Researcher: The target is the antirestriction protein KlcA: MVFESMLYQQMKGLCREYRGAYWLMWELSNGGFYMAPGRRDEMLNIEAMNYFSGQMSADAAGITACLYLYSHLSFHTEGADQERFSRLYHSLRDWACEHDEKEAILAAID

The starting minibinder is: NRTLVKEVPITEEDVEKIVSELRKLSESELRKKMKESIDIMFEDYEMFPESLIEVALILAVLEEKQ

Here is the predicted structure of the unmutated complex.
Amino acid sequence: MVFESMLYQQMKGLCREYRGAYWLMWELSNGGFYMAPGRRDEMLNIEAMNYFSGQMSADAAGITACLYLYSHLSFHTEGADQERFSRLYHSLRDWACEHDEKEAILAAID
Amino acid sequence: NRTLVKEVPITEEDVEKIVSELRKLSESELRKKMKESIDIMFEDYEMFPESLIEVALILAVLEEKQ
Repeated sequence: MVFESMLYQQMKGLCREYRGAYWLMWELSNGGFYMAPGRRDEMLNIEAMNYFSGQMSADAAGITACLYLYSHLSFHTEGADQERFSRLYHSLRDWACEHDEKEAILAAID
Repeated sequence: NRTLVKEVPITEEDVEKIVSELRKLSESELRKKMKESIDIMFEDYEMFPESLIEVALILAVLEEKQ
């Protein structure tokens, strides 16, 4: 089972649950980028391929999804693209270590 | 610190429409389209979120064809 299918299902679920959903793109001070669904008060139930099961905010879920995506793309691209996705992954991972929900995020990507 | 770069309005209908079109493509066409989206993603940061979404959906469709 592949992370891409899980990401797609998460996106569909989030979009279905709210009208006028926005995804927010964030630039990090360390040069990283990620995107996450905007403005939700309720926690999302996340089940990751590594058997993580837990709750996280939409922001944390977006960070987690982007970490999976960047990691996958870094292993399946070559040259400059591979380096760019590797840099995106590590920048986002470093920033996620300072996030309020770092324990859940790191557990989900273990 | 983080800075909000962009808000991207996207609905379940938008995602379903994109996936529906991607499902019509062959594996070869999907891989070509993914490379094009990755190129845009890194050449035009204004388009980064839309391009990243497309890449993710292409990967999901490729997985369906396995």

Every structure here is modelled, and every verdict on binding is a prediction drawn from it, not a measurement.

Is the binder with N1D and M34R stronger than the starting design?

Modeller: No, it is predicted to be equivalent, so the starting design remains the parent. Binder position 1 hydrogen-bonds to target S29 through its backbone, which aspartate can do just as asparagine does. Binder M34 has no steady target contact, and arginine there only grazes target L73 and H76.

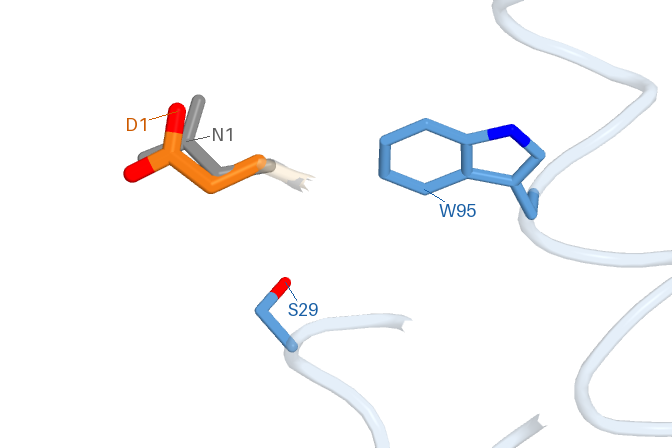
N1D beside target S29 and W95, with the old side chain gray, the new one orange and target residues blue. Only one of the repeated predictions is pictured each time, with dashes for its possible hydrogen bonds; the text follows the consensus of the predictions, so the two can differ.

Researcher: Would P9Y with P49A be worth keeping?

Modeller: Yes, predicted binding improves, and this becomes the parent. In the binder's strand, P9 rests against target Y22, while the larger tyrosine covers both A21 and Y22. In its third helix, alanine keeps proline's contacts with target M25 and M35. The broader aromatic surface may explain the gain, but the mutations are not separated.

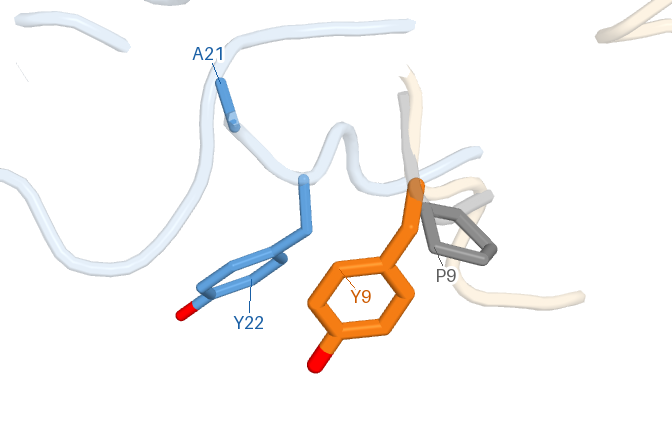
P9Y with target A21 and Y22.

Researcher: Is a variant with V5S, F42V and L59F worse at binding than this parent?

Modeller: Yes, it is predicted to be far worse. F42, in the binder's second helix, lies against target R84, F85 and L88, whereas valine reaches only R84. Binder S5 adds a hydrogen bond to target E27, and F59 spreads onto target L69 and L73, but these gains may not repay the lost hydrophobic packing.

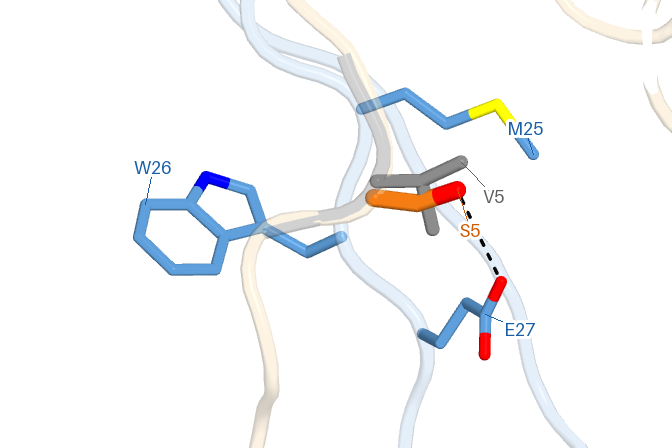
V5S with target M25, W26 and E27.

Researcher: Would L4P with A49P count as affinity maturation?

Modeller: No, computed affinity stays flat and the parent stands. Proline at binder strand position 4 keeps target W26 but loses L24. Restoring proline at 49 preserves contact with target M25 and M35, hinting that tyrosine mattered more in the earlier gain.

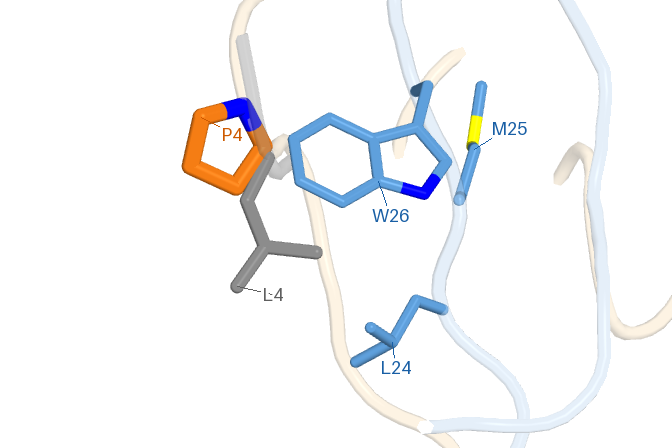
L4P with target L24, M25 and W26.

Researcher: Is L4P paired with Y9D an upgrade or a downgrade?

Modeller: A predicted downgrade. Binder P4 again loses target L24, and the short, charged aspartate only skims target G20, A21 and Y22. Since L4P was tolerated in the previous round, losing the tyrosine's packing is the likelier cause.

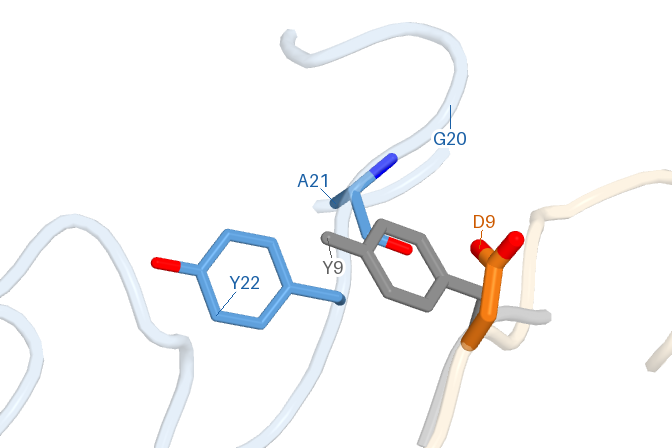
Y9D with target G20, A21 and Y22.

Researcher: After R2D, L4F and A49K, does the binder attach better?

Modeller: No, it is expected to attach far less well. Binder R2 lies against target W26 and W95, hydrogen-bonds to Y34 and forms a salt bridge with D59. Aspartate loses all of this. Binder F4 also gives up leucine's packing against target L24 and W26, and K49 loses target M35, so the damage may have several sources.

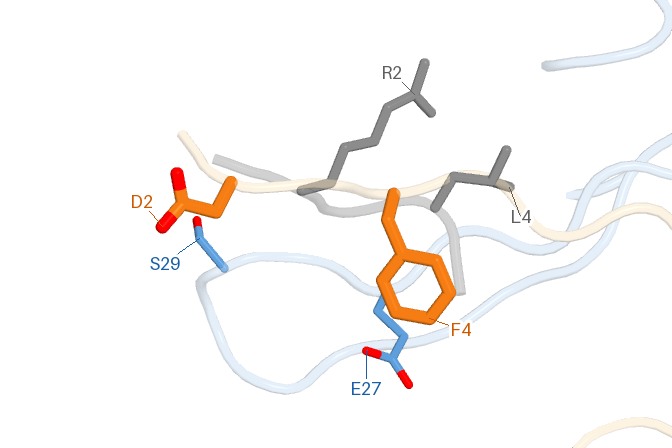
R2D and L4F near target E27 and S29, with the old binder laid onto the new pose.

Researcher: Do F42I and E63I make a stronger binder than the parent?

Modeller: No, a weaker one in the prediction. Like valine, isoleucine at binder position 42 keeps target R84 but loses F85 and L88, suggesting that a short branched side chain cannot replace the ring. In the third helix, I63 removes a like-charge pairing with target E4 and adds contact with M1, apparently without compensating.

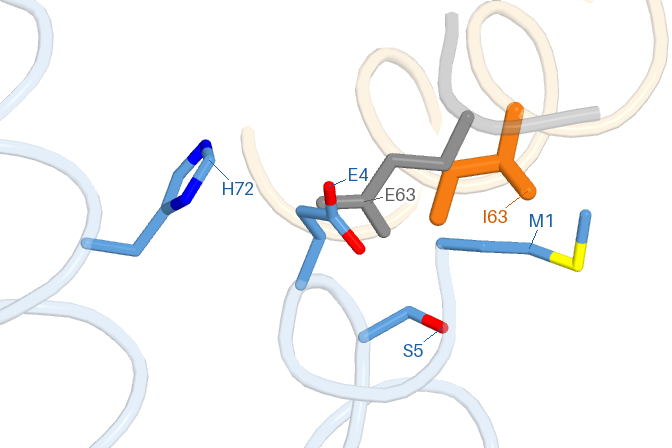
E63I with target M1, E4, S5 and H72.

Researcher: If R2Y, Y9V and M41I were adopted, would they be worth keeping?

Modeller: No, modelled binding declines sharply. Binder Y2 retains target W26 and W95 and hydrogen-bonds to R40, but forfeits the links to Y34 and D59. Binder V9 sits against target G20 alone, and I41 scarcely reaches target F85, where methionine packed. Each loss could contribute.

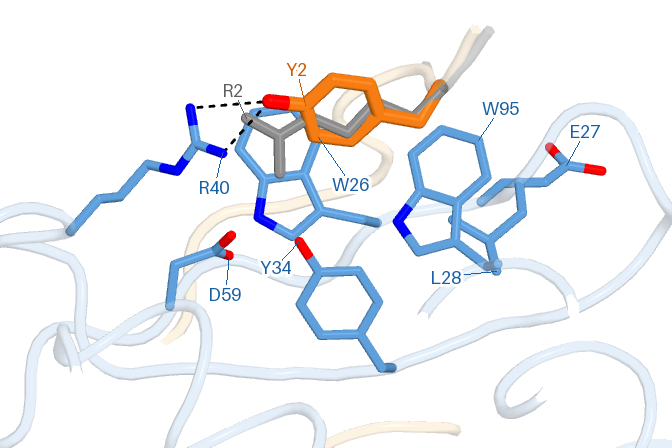
R2Y with target W26, Y34, R40, D59 and W95.

Researcher: Does the variant with R2W and I38N bind worse than the parent?

Modeller: Yes, far worse by prediction. Tryptophan also covers target W26 and W95 without bonding to Y34 or D59, so packing alone seems insufficient at binder position 2. In the second helix, N38 still meets target F85, though a polar amide may suit that ring less than isoleucine does.

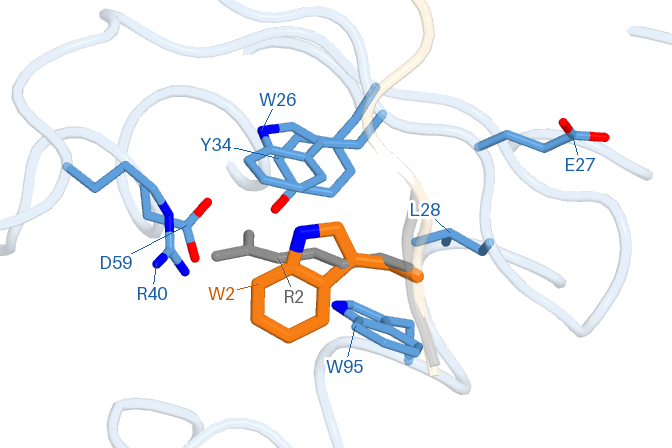
R2W with target W26, Y34, R40, D59 and W95.

Researcher: Would I10S with L59I mature affinity?

Modeller: No, it greatly erodes predicted affinity. Serine keeps the binder strand's backbone hydrogen bond to target A21 but loses isoleucine's hydrophobic contact with M11. Binder position 59 shifts from target H72 to L73, and neighbouring A60 loses target Y8. Either mutation could be responsible.

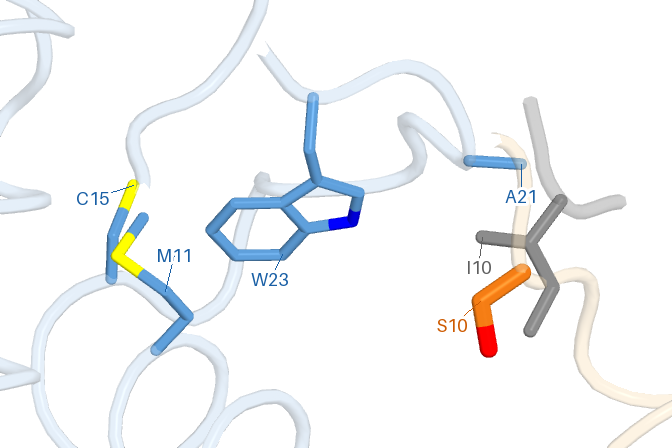
I10S with target M11, C15, A21 and W23.

Researcher: For binding, is V8I with F48A an upgrade or a downgrade?

Modeller: A predicted upgrade, and both mutations pass into the parent. Binder position 8 keeps its backbone hydrogen bond to target W23. In the third helix, alanine surrenders F48's packing against target M25, F33 and L88. Elsewhere, binder I10 gains contact with target W23, and E12 gains a backbone hydrogen bond with target R19. The binder may settle differently, but contacts at the mutated positions do not explain the gain.

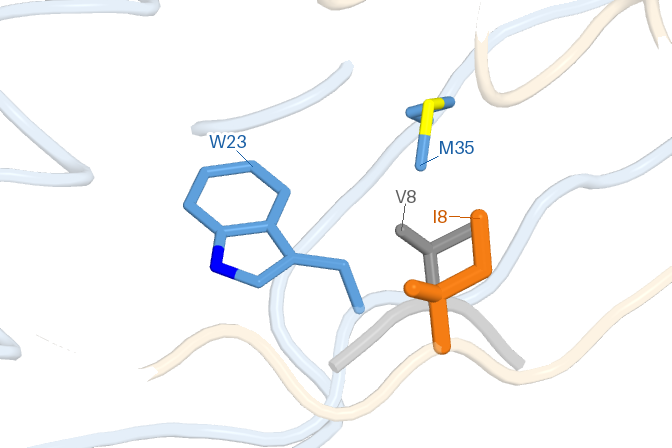
V8I with target W23 and M35.

Researcher: With Y9F, R23L and F42Y, does the binder attach better than before?

Modeller: No, it is modelled to attach less well. Binder F9 keeps tyrosine's contacts, and position 23, in the first helix, had little contact to lose. Binder Y42 gains a hydrogen bond to the backbone of target R84 but loses F33 and F85. Its hydroxyl may draw the ring away from those hydrophobic partners.

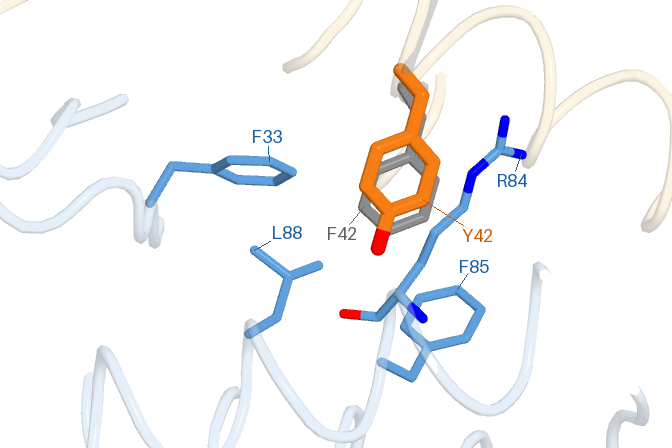
F42Y with target F33, R84, F85 and L88.

Researcher: Is the variant with V15I, S37N and Y45K a stronger binder?

Modeller: Yes, it is predicted to be stronger, and becomes the parent. In the binder's first helix, V15 only brushes target Y8 and C15, while the larger isoleucine packs against M11. In the third helix, lysine replaces tyrosine's hydrogen bond to target E27 with a salt bridge. Both are plausible contributors, whereas binder position 37 has no steady target contact either way.

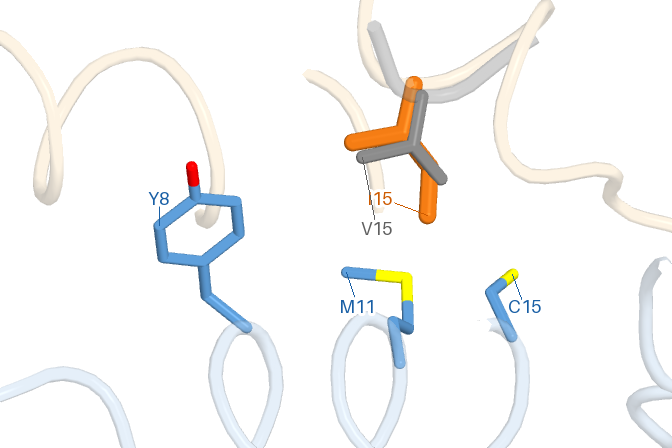
V15I with target Y8, M11 and C15.

Researcher: Would K17N, L22F and K65Q be worth adopting?

Modeller: Not especially; computed binding barely changes, and the parent stays. These positions in the binder's first and third helices make no lasting contact with the target before or after, which probably explains it.

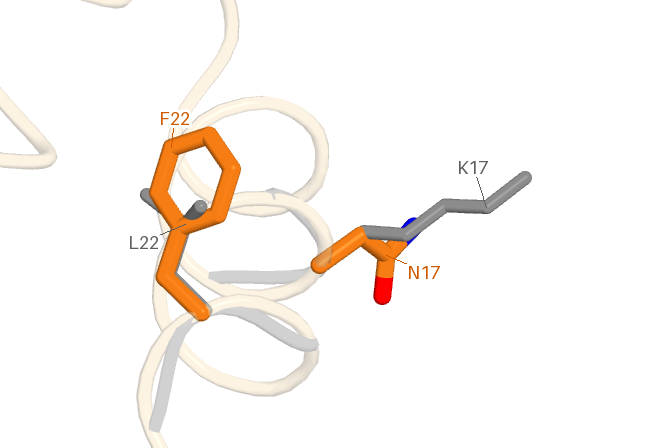
K17N and L22F, with no target residue close enough to be drawn.

Researcher: Is the variant with D39P and I53V worse at binding?

Modeller: No, it is predicted to be equivalent, and is not carried forward. D39, in the binder's second helix, forms a salt bridge with target R84 but sits near the like charge of D81. Proline removes both, so the effects may cancel. In the third helix, V53 keeps isoleucine's contacts with target M11 and M35.

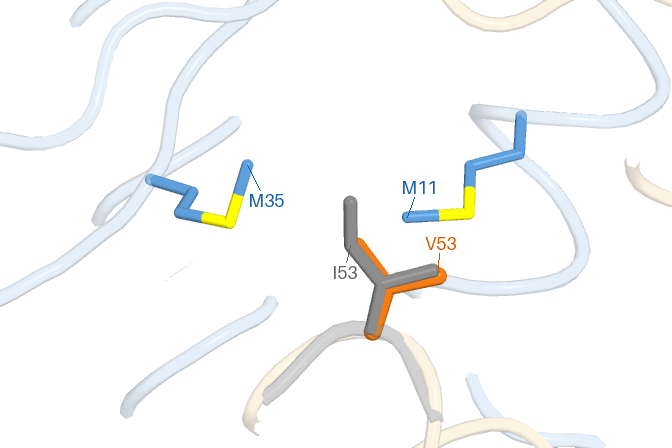
I53V with target M11 and M35.

Researcher: Would E7D with D39Y be an affinity-maturing change?

Modeller: No, expected affinity stays flat, leaving the parent in place. The shorter acid in the binder's strand loses packing against target Y22 and R39 but keeps L24 and the salt bridge to R39. Binder Y39 has no steady contact, again removing an attraction and a repulsion together.

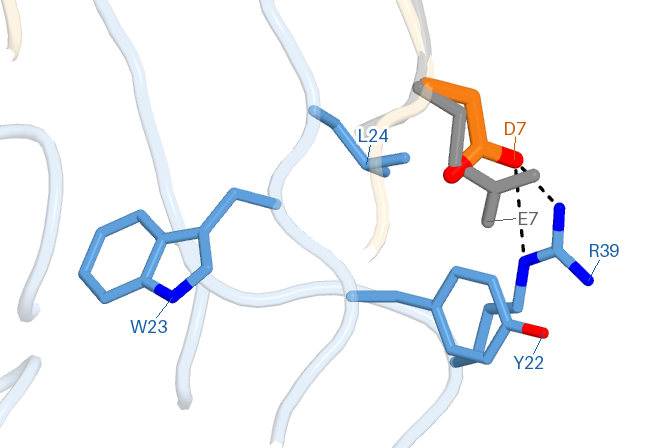
E7D with target Y22, W23, L24 and R39.

Researcher: Is I10M with A56L an upgrade or a downgrade?

Modeller: Neither; the prediction is a sideways move, so the parent is unchanged. Methionine preserves the binder's backbone bond to target A21 and its packing against W23. In the third helix, L56 reaches target L7, Y8 and L69, but nearby binder A49 and L52 lose target M35 and F33, respectively, perhaps offsetting that gain.

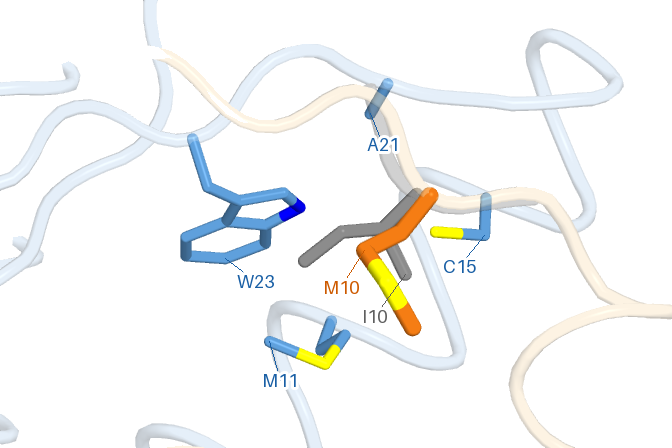
I10M with target M11, C15, A21 and W23.

Researcher: After N1D, I8V and E12K, does the binder attach better?

Modeller: No, it is predicted to attach about as before, and none is kept. Binder positions 1, 8 and 12 retain their backbone hydrogen bonds to target S29, W23 and R19, respectively, and lysine adds contact with C15. Tolerance of valine hints that F48A mattered more than V8I in their shared round, though neither is isolated.

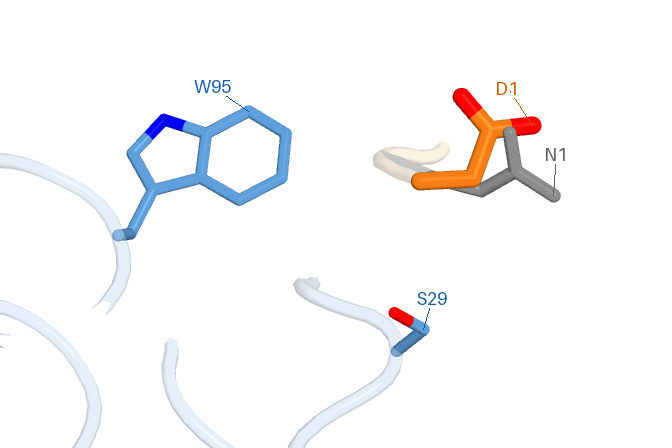
N1D with target S29 and W95.

Researcher: Which design comes out best overall?

Modeller: The one carrying V8I, P9Y, V15I, S37N, Y45K, F48A and P49A. It is predicted to bind far better than the start, with a confidently modelled interface.

Its sequence is: NRTLVKEIYITEEDIEKIVSELRKLSESELRKKMKENIDIMFEDKEMAAESLIEVALILAVLEEKQ

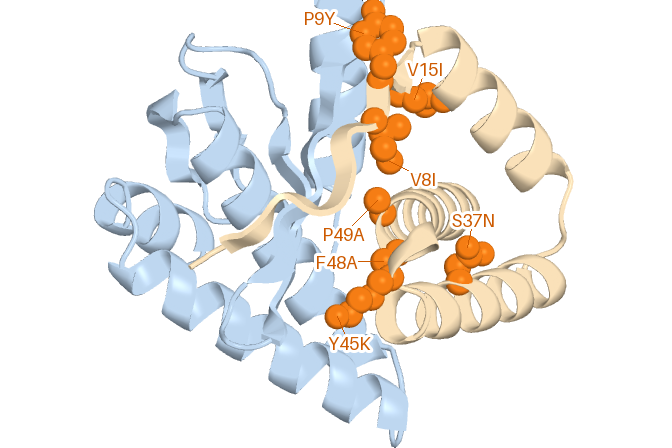
The whole final complex, with the target pale blue, the binder pale orange and side chains that differ from the start as orange spheres.

Researcher: What does this target want from a binder?

Modeller: The predictions favor a strand whose backbone pairs with target A21, W23, M25 and E27, with helices covering the nearby hydrophobic surface. Because the mutations come in groups, individual preferences are inferences.

On the binder's strand, they favor arginine at 2, which combines packing against target W26 and W95 with bonds to Y34 and D59. They also favor tyrosine at 9, over target A21 and Y22, and a hydrophobic side chain such as isoleucine or methionine at 10, beside target W23.

On the helices, they favor phenylalanine at 42, since every replacement tried loses target F85 and belongs to a variant with weaker predicted binding. The best design also places isoleucine at 15 against target M11, lysine at 45 beside target E27, and small side chains at 48 and 49.

The predictions argue against acidic or aromatic residues at binder position 2, aspartate or valine at 9, serine at 10, and valine, isoleucine or tyrosine at 42. Binder I38, M41 and L59 are safest retained, though their replacements appear only alongside other suspects. Changes away from the interface, or at binder position 39 between opposing target charges, offer little predicted benefit.